The target was a DUF1488 domain-containing protein from Burkholderiales, with the sequence: MMAIHFPRRPGVYTINTTVAFPAQLNGFDVICEIAVEAPQDHFGASSASGPNLVAAFEANRAMIEVIAREKLPQRAPAGRCVLESADF

The starting design was a 91-residue minibinder: SEEEEEEEEEEEPEEWLKEYLVRSQIYRMEKIVKALKPNPSVKEEAIEIKKKIEEIKKAPDASLEELQKKINELWKMVDKLIERVEKEEQQ

The two are predicted to dock like this:
């Protein structure tokens, strides 16, 4: 069993057109990101602006973190856990 | 009259990301570059990348945007070296 936690820190819009949020896998810090297409496709973000993307992320964070928990074991070894629209 | 520094409030969204970028991306690239350095075909470029990594570690005053740009550029450089080494291993 892997120990996965999501610290309560604000989501941050990045230059990769994602919203970043923190995770910890077995005590190691991991950056999770959600690509702009996922909030637009699944969570009602009306535009790709940073504030709208962060707001859509925060409003749906519990669900996003459920998906991230599922994907982290496979993706964290590559250095980042990036979620895309297809992951939902 | 203080205008920007609210002390360490939970409204510091960029600070956790800057910390994570160093701890999870910079150190990961450093390990990769260290493993690549013995290969003579990439050694000089690996040394150059390591110098850039050390500059980032010593200069934590960069903005989040600047740090992310530097990290993205470093990954492009590292990926090229990995490709070159992997190509050699197929010979």
């Amino acid at each position: 069993m892997m120990a996965i936690h999501f610290p309560r820190r604000p989501g941050v819009y990045t230059i990769n057109t994602t919203v970043a949020f923190p995770a910890q896998l077995n005590g190691f810090d991991v950056i999770c990101e959600i690509a702009v297409e996922a909030p637009q496709d699944h969570f009602g973000a009306s535009s790709a602006s940073g504030p709208n993307l962060v707001a859509a992320f925060e409003a749906n964070r519990a669900m996003i973190e459920v998906i991230a928990r599922e994907k982290l074991p496979q993706r964290a070894p590559a250095g980042r856990c990036v979620l895309e629209s297809a992951d939902f | 009259s203080e205008e920007e520094e609210e002390e360490e409030e939970e409204e510091e969204p960029e600070e956790w990301l800057k910390e994570y970028l160093v701890r999870s991306q910079i150190y990961r690239m450093e390990k990769i570059v260290k493993a690549l350095k013995p290969n003579p075909s990439v050694k000089e470029e690996a040394i150059e990348i390591k110098k850039k990594i050390e500059e980032i570690k010593k200069a934590p005053d960069a903005s989040l945007e600047e740090l992310q740009k530097k990290i993205n550029e470093l990954w492009k450089m590292v990926d090229k070296l990995i490709e070159r080494v992997e190509k050699e291993e197929q010979q």

The site comprised target strands bearing Val12, Ala20, Pro22, Asp29 and Ile31, together with loops around Pro10, Ile15 and Gly79. The binder approached it with helices 2 and 4. Each design was compared with the best so far, called the parent sequence. All structures and effects on binding were computed, not measured.

## Design 1

The predicted affinity conferred by Gln25Val/Lys31Arg exceeded that of the starting design. Val25 gave up a hydrogen bond to the backbone of target Gly79, but Arg31, unlike the lysine, touched target Pro77 and bonded to its backbone. Binder Trp75 also settled against target Gly79. Both mutations were kept.

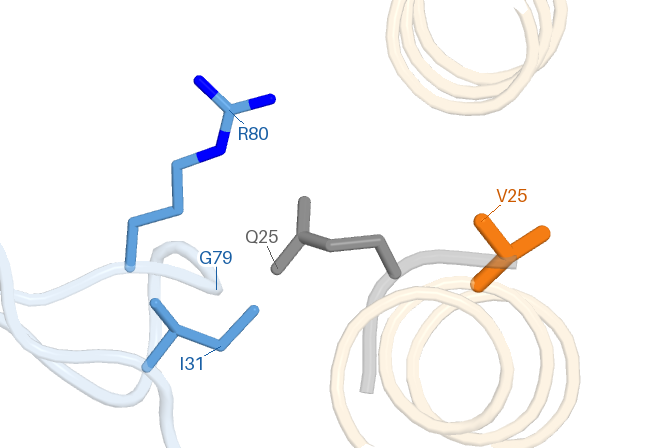
Gln25Val, with the old side chain gray, the new one orange, and target Ile31, Gly79 and Arg80 blue. Here and below, any dashes link polar atoms that lie close in one sampled model; some don't hold up in repeat predictions, and the text doesn't count them.

## Design 2

In the Trp16Tyr variant, the binder's modelled hold was far weaker, and no reliable pose emerged. Tryptophan had contacted target Arg9, Val12, Ala20, Phe21 and Pro22 while hydrogen-bonding to the Pro10 backbone. The smaller tyrosine probably could not do both jobs.

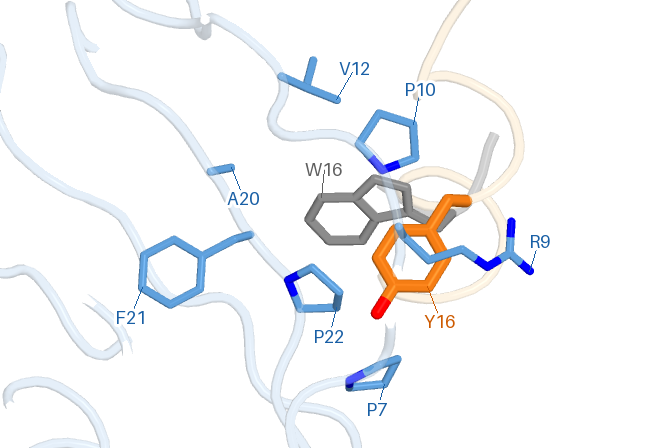
Trp16Tyr overlaid on the parent pose, near target Arg9, Pro10, Val12 and Pro22.

## Design 3

Modelled with the target, Glu11Gln/Asn72Glu seemed to bind about as well as the parent sequence, and was not kept. Gln11 lost a salt bridge to target Arg9, while Glu72 turned glancing contacts into a hydrogen bond to target Asn16 and a salt bridge to Arg80. Gain and loss may have cancelled.

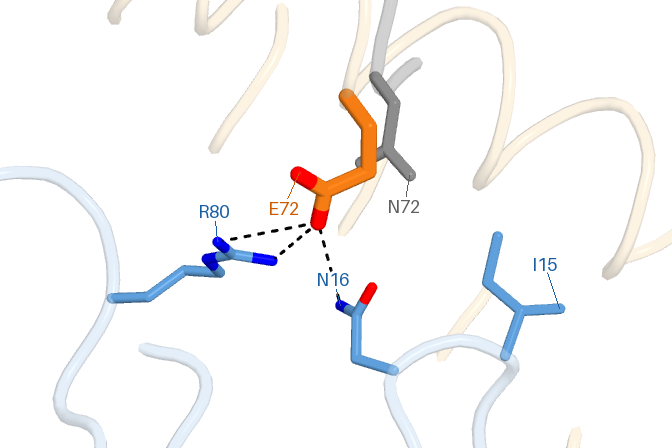
Asn72Glu beside target Ile15, Asn16 and Arg80.

## Design 4

With Leu17Met/Trp75Val, the predicted hold loosened. Met17 exchanged contact with target Ile31 for Thr14, and the short Val75 no longer reached target Gly79. Either loss of packing could have been responsible.

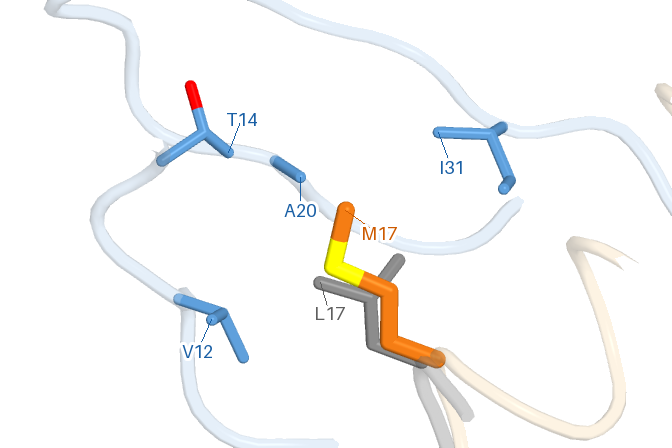
Leu17Met among target Val12, Thr14, Ala20 and Ile31.

## Design 5

Swapping in Arg23Val left computed binding about the same. A salt bridge to target Asp29 disappeared, suggesting that this ion pair contributed little overall. The parent sequence was retained.

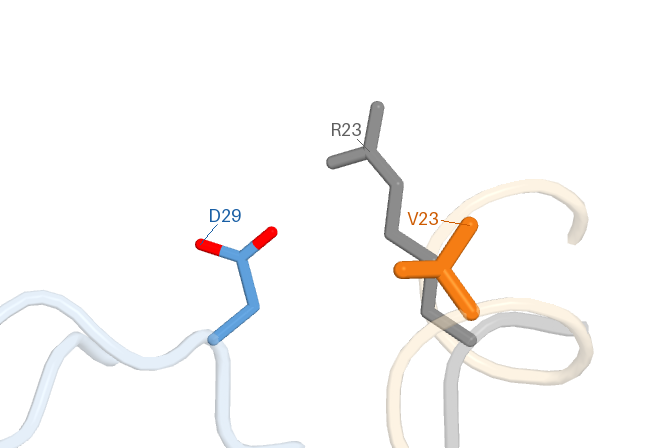
Arg23Val beside target Asp29.

## Design 6

Where Leu17Ile/Leu64Phe was made, predicted affinity was essentially preserved. Ile17 kept target Val12 but lost Ala20 and Ile31. The larger Phe64 firmed up a marginal contact with target Val12, perhaps compensating. Neither mutation was kept.

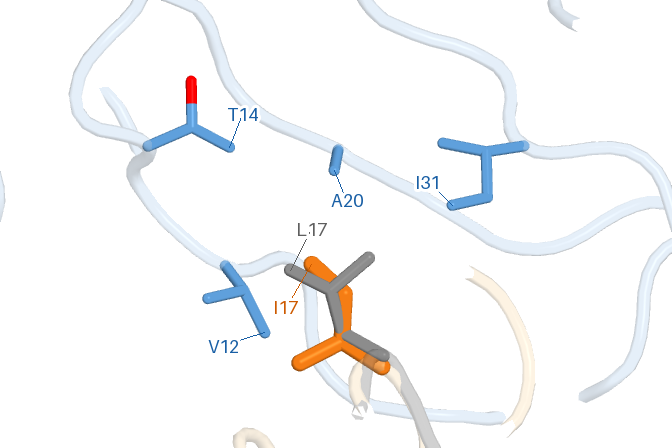
Leu17Ile with target Val12, Thr14, Ala20 and Ile31.

## Design 7

The computed affinity conferred by Ser24Gly/Arg28Thr/Trp75Phe surpassed that of the parent sequence. Gly24 merely grazed target Asp29, and Thr28 rested on target Gly79 where arginine had bonded to the Ala78 backbone. Phe75 kept target Gly79 and added Arg80, whose side chain can lie favorably against an aromatic ring. The three may together have fitted this loop better, and all were carried forward.

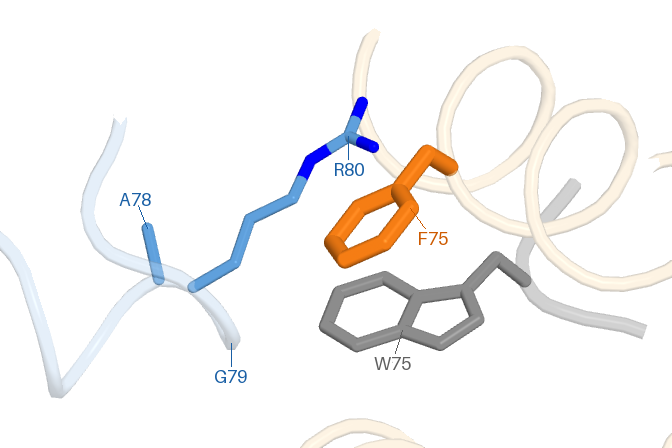
Trp75Phe beside target Ala78, Gly79 and Arg80.

## Design 8

In the Glu14Ser/Leu17Tyr/Tyr20Arg variant, the predicted hold was much weaker, with no dependable placement. Glu14 and Leu17 had both touched target Val12, and Tyr20 had covered target Pro22, Val30 and Ile31 while bonding to Asp29. Added bulk or charge may have suited this largely nonpolar surface poorly.

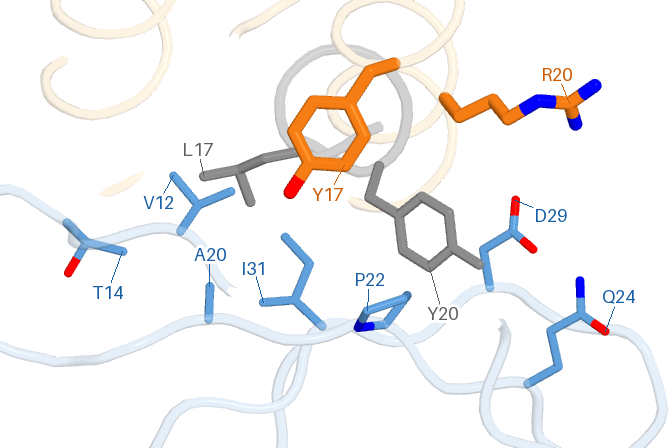
Leu17Tyr/Tyr20Arg overlaid on the parent pose, near target Val12, Pro22, Asp29 and Ile31.

## Design 9

The Val25Gln/Gln68Gly variant appeared in the model to be a far weaker binder. Gln25 retained target Ile31 and added Arg80, but Gly68 surrendered packing against target Thr14 and Ile15 and a bond to the Ile15 backbone. That loss, or glycine's tendency to destabilize helices, offered a plausible explanation.

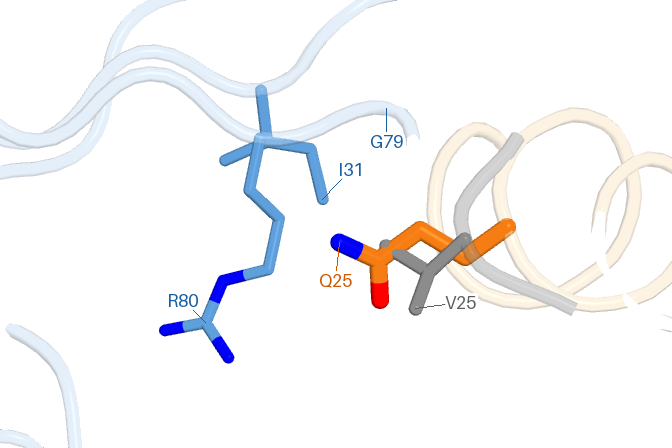
Val25Gln with target Ile31, Gly79 and Arg80.

## Design 10

With Gln68Glu, the computed hold slackened. Glutamate kept glutamine's contacts with target Thr14 and Ile15, including the backbone hydrogen bond. Elsewhere, binder Thr28 gained target Ala78 and binder Glu14 lost target Val12. These shifts did not clearly explain the decline.

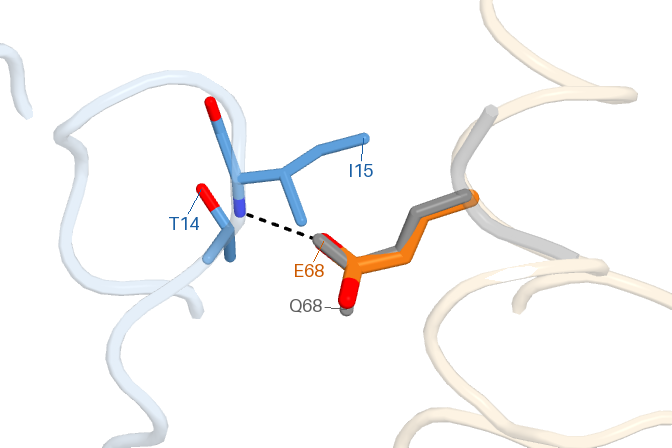
Gln68Glu beside target Thr14 and Ile15.

## Design 11

Introducing Trp16Phe/Leu21Met/Gly24Met gave a much weaker predicted binder of uncertain orientation. Phenylalanine could not donate tryptophan's hydrogen bond to target Pro10. The methionines may also have disturbed the fit where Leu21 had met target Ile31 and Gly24 had skimmed target Asp29.

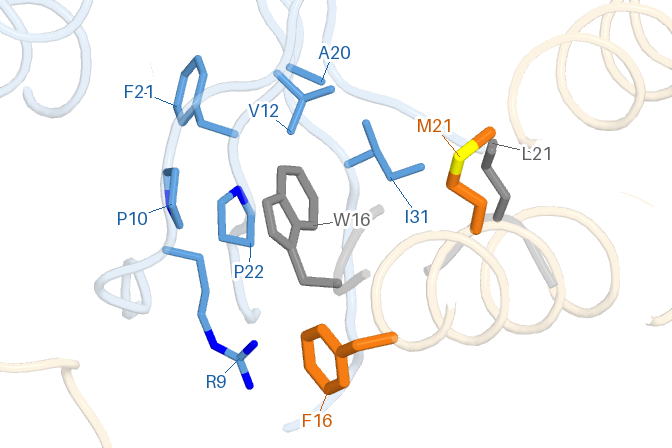
Trp16Phe/Leu21Met overlaid on the parent pose, near target Pro10, Val12, Pro22 and Ile31.

## Design 12

Where Tyr20Leu/Gly24Pro was made, computed affinity fell sharply and no convincing complex formed. Leucine lacked the ring that had covered target Pro22 and Ile31, as well as any side-chain group to bond with target Asp29. Proline may also have distorted helix 2.

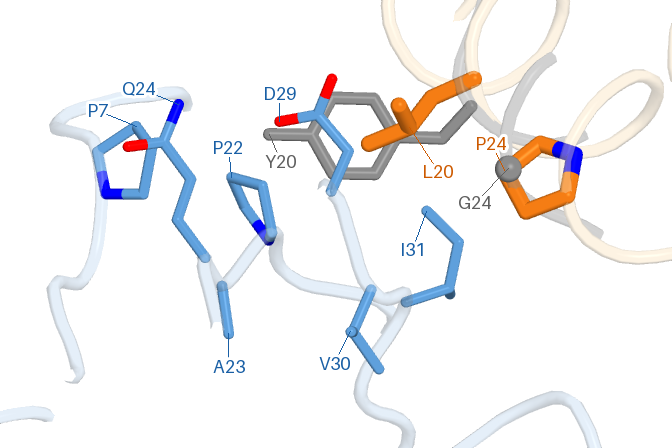
Tyr20Leu/Gly24Pro with target Pro22, Asp29, Val30 and Ile31.

## Design 13

The predicted affinity conferred by Leu17Ser/Tyr20Phe trailed far behind that of the parent sequence, and the pose was unresolved. Serine was probably too small and polar to replace leucine against target Val12, Ala20 and Ile31, while phenylalanine offered no hydroxyl to target Asp29.

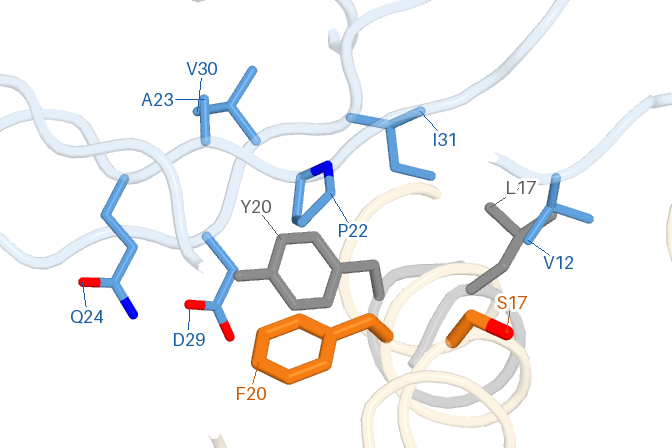
Leu17Ser/Tyr20Phe overlaid on the parent pose, near target Val12, Pro22, Asp29 and Ile31.

## Design 14

In the Glu14Met/Tyr27Phe/Gln68Asn variant, the expected hold was far weaker, and the binder could not be placed reliably. The original residues had touched target Val12, Phe28 and Ile15, respectively. The shorter Asn68 may have missed the target Ile15 backbone, although no mutation was tested alone.

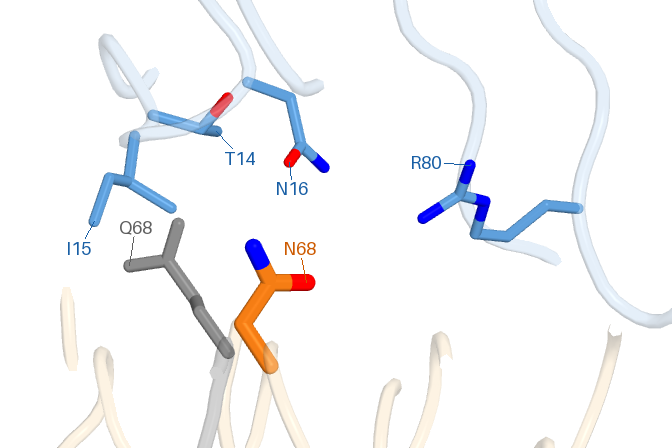
Gln68Asn with target Thr14, Ile15, Asn16 and Arg80.

## Design 15

The Lys34Glu variant, modelled in complex, seemed a stronger binder and became the parent sequence. Neither side chain steadily touched the target, so the effect was presumably indirect, perhaps electrostatic. Binder Tyr20 gained hydrogen bonds to the backbone of target Ala23 and Val30, and binder Trp16 traded packing against target Ala20 for Pro10. Binder Glu14 and Leu21 lost their contacts.

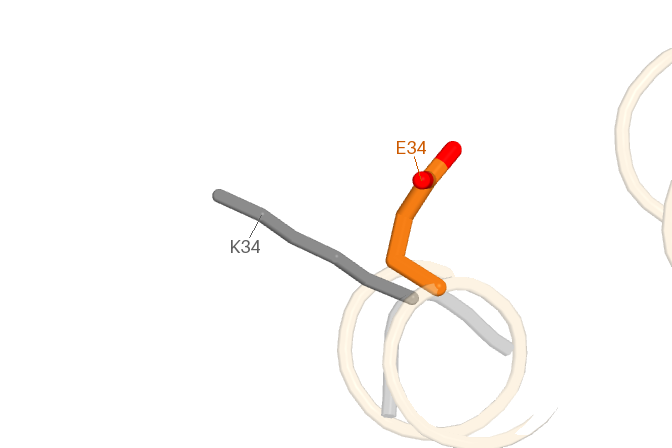
Lys34Glu, with the old binder overlaid on the new pose and no target residue near enough to draw.

## Design 16

With Leu17Tyr/Gly24Ser/Met29Leu, the predicted hold loosened greatly. Tyr17 added contact with target Thr14, Ser24 bonded to the target Asp29 backbone, and Leu29 lost a faint touch on target Ala78. Binder Tyr20 exchanged its bonds to the target backbone for one to Asp29, suggesting that added bulk had shifted the helix unfavorably.

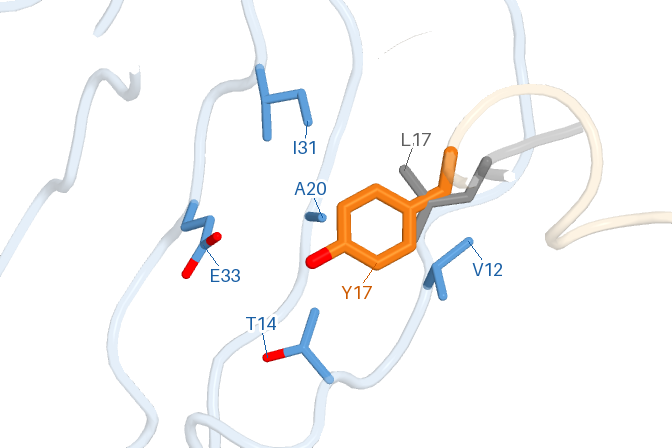
Leu17Tyr among target Val12, Thr14, Ala20 and Ile31.

## Design 17

Swapping in Ile32Met/Gln68Glu/Asp79Glu produced a stronger predicted binder, and all three were kept. Met32 touched target Pro77 instead of Ala78, Glu68 preserved glutamine's contacts, and the longer Glu79 formed a new salt bridge with target Arg80. Since Gln68Glu alone had been unfavorable in an earlier parent sequence, the gain plausibly came from one or both companions.

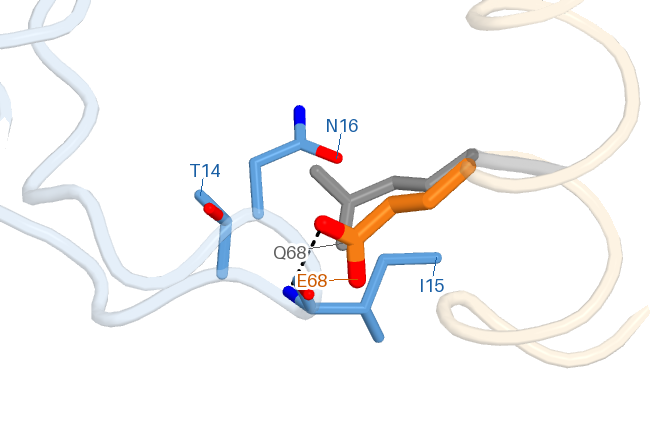
Gln68Glu beside target Thr14, Ile15 and Asn16.

## Design 18

Where Met29Asn/Lys70Arg/Ile82His was made, modelled affinity dropped steeply. Asn29 gained a bond to the backbone of target Ala78, but His82 lost isoleucine's packing against that residue, and position 70 remained out of contact. Binder Tyr20 again lost its bonds to the target backbone, which may have outweighed the gain.

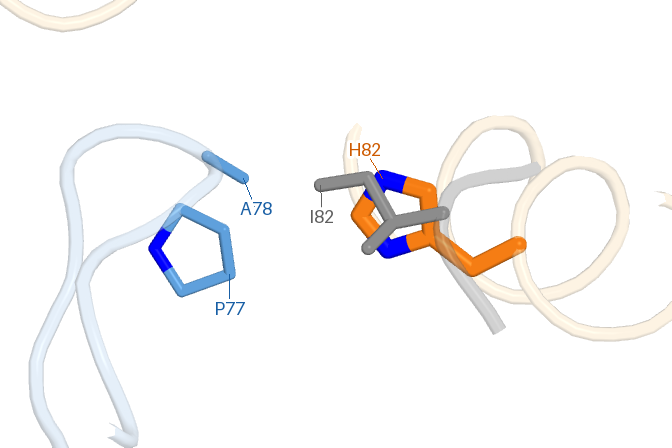
Ile82His beside target Pro77 and Ala78.

## Design 19

The computed affinity conferred by Met29Asn/Met32Ile/Pro38Lys fell far short of that of the parent sequence. None of the new residues steadily touched the target, so the contact between Met32 and target Pro77 vanished. Binder Arg23 regained its salt bridge to target Asp29, apparently too little to offset this and the renewed loss of binder Tyr20's bonds to the target backbone.

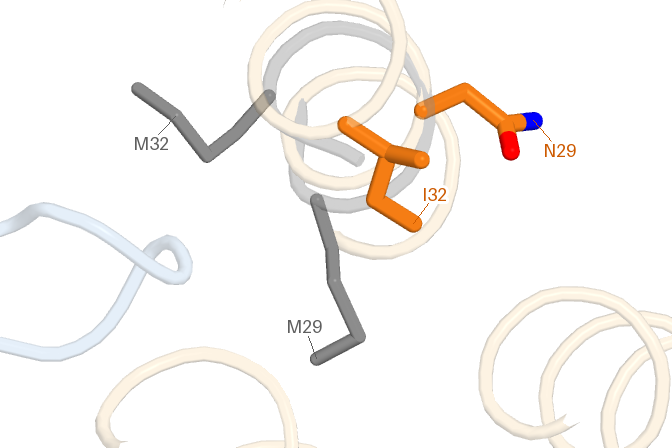
Met29Asn/Met32Ile, with the old binder overlaid on the new pose and no target residue within drawing range.

## The resulting binder

Design 17 was the best overall, with predicted binding far better than at the start. It combined the mutations of designs 1, 7, 15 and 17 in the sequence: SEEEEEEEEEEEPEEWLKEYLVRGVIYTMERMVEALKPNPSVKEEAIEIKKKIEEIKKAPDASLEELEKKINELFKMVEKLIERVEKEEQQ

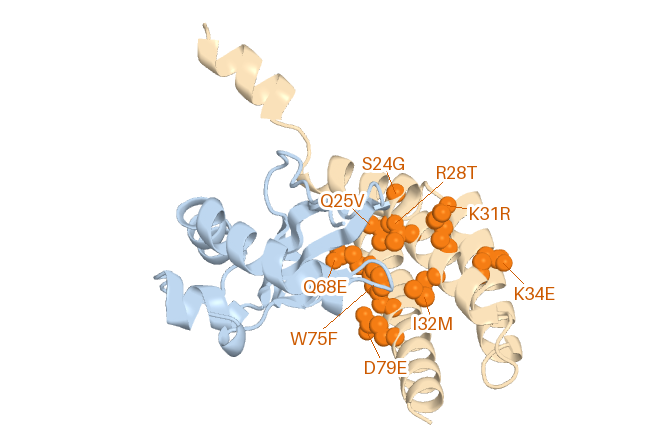
The final complex, with the target pale blue, the binder pale orange and side chains changed from the start as orange spheres.

The predictions favored a helix 2 that laid Trp16, Leu17 and Tyr20 across the target's nonpolar strands, supported by binder Leu21 and Val25 against target Ile31. Both aromatic residues combined broad packing with hydrogen bonds to the target backbone, while position 17 appeared to suit a medium-sized aliphatic side chain.

At the target loop from Pro77 to Arg80, the favored binder supplied packing through Thr28, Met32, Phe75 and Ile82 and a complementary charge through Glu79, though their individual contributions were not isolated. Binder position 68 appeared to need a polar side chain long enough to reach the target Ile15 backbone. Outside the interface, glutamate was preferred to lysine at position 34.

The predictions disfavored replacing binder Trp16, as well as combinations that replaced Tyr20, shortened residue 68, enlarged Gly24, altered Met29, or put tyrosine or serine at position 17.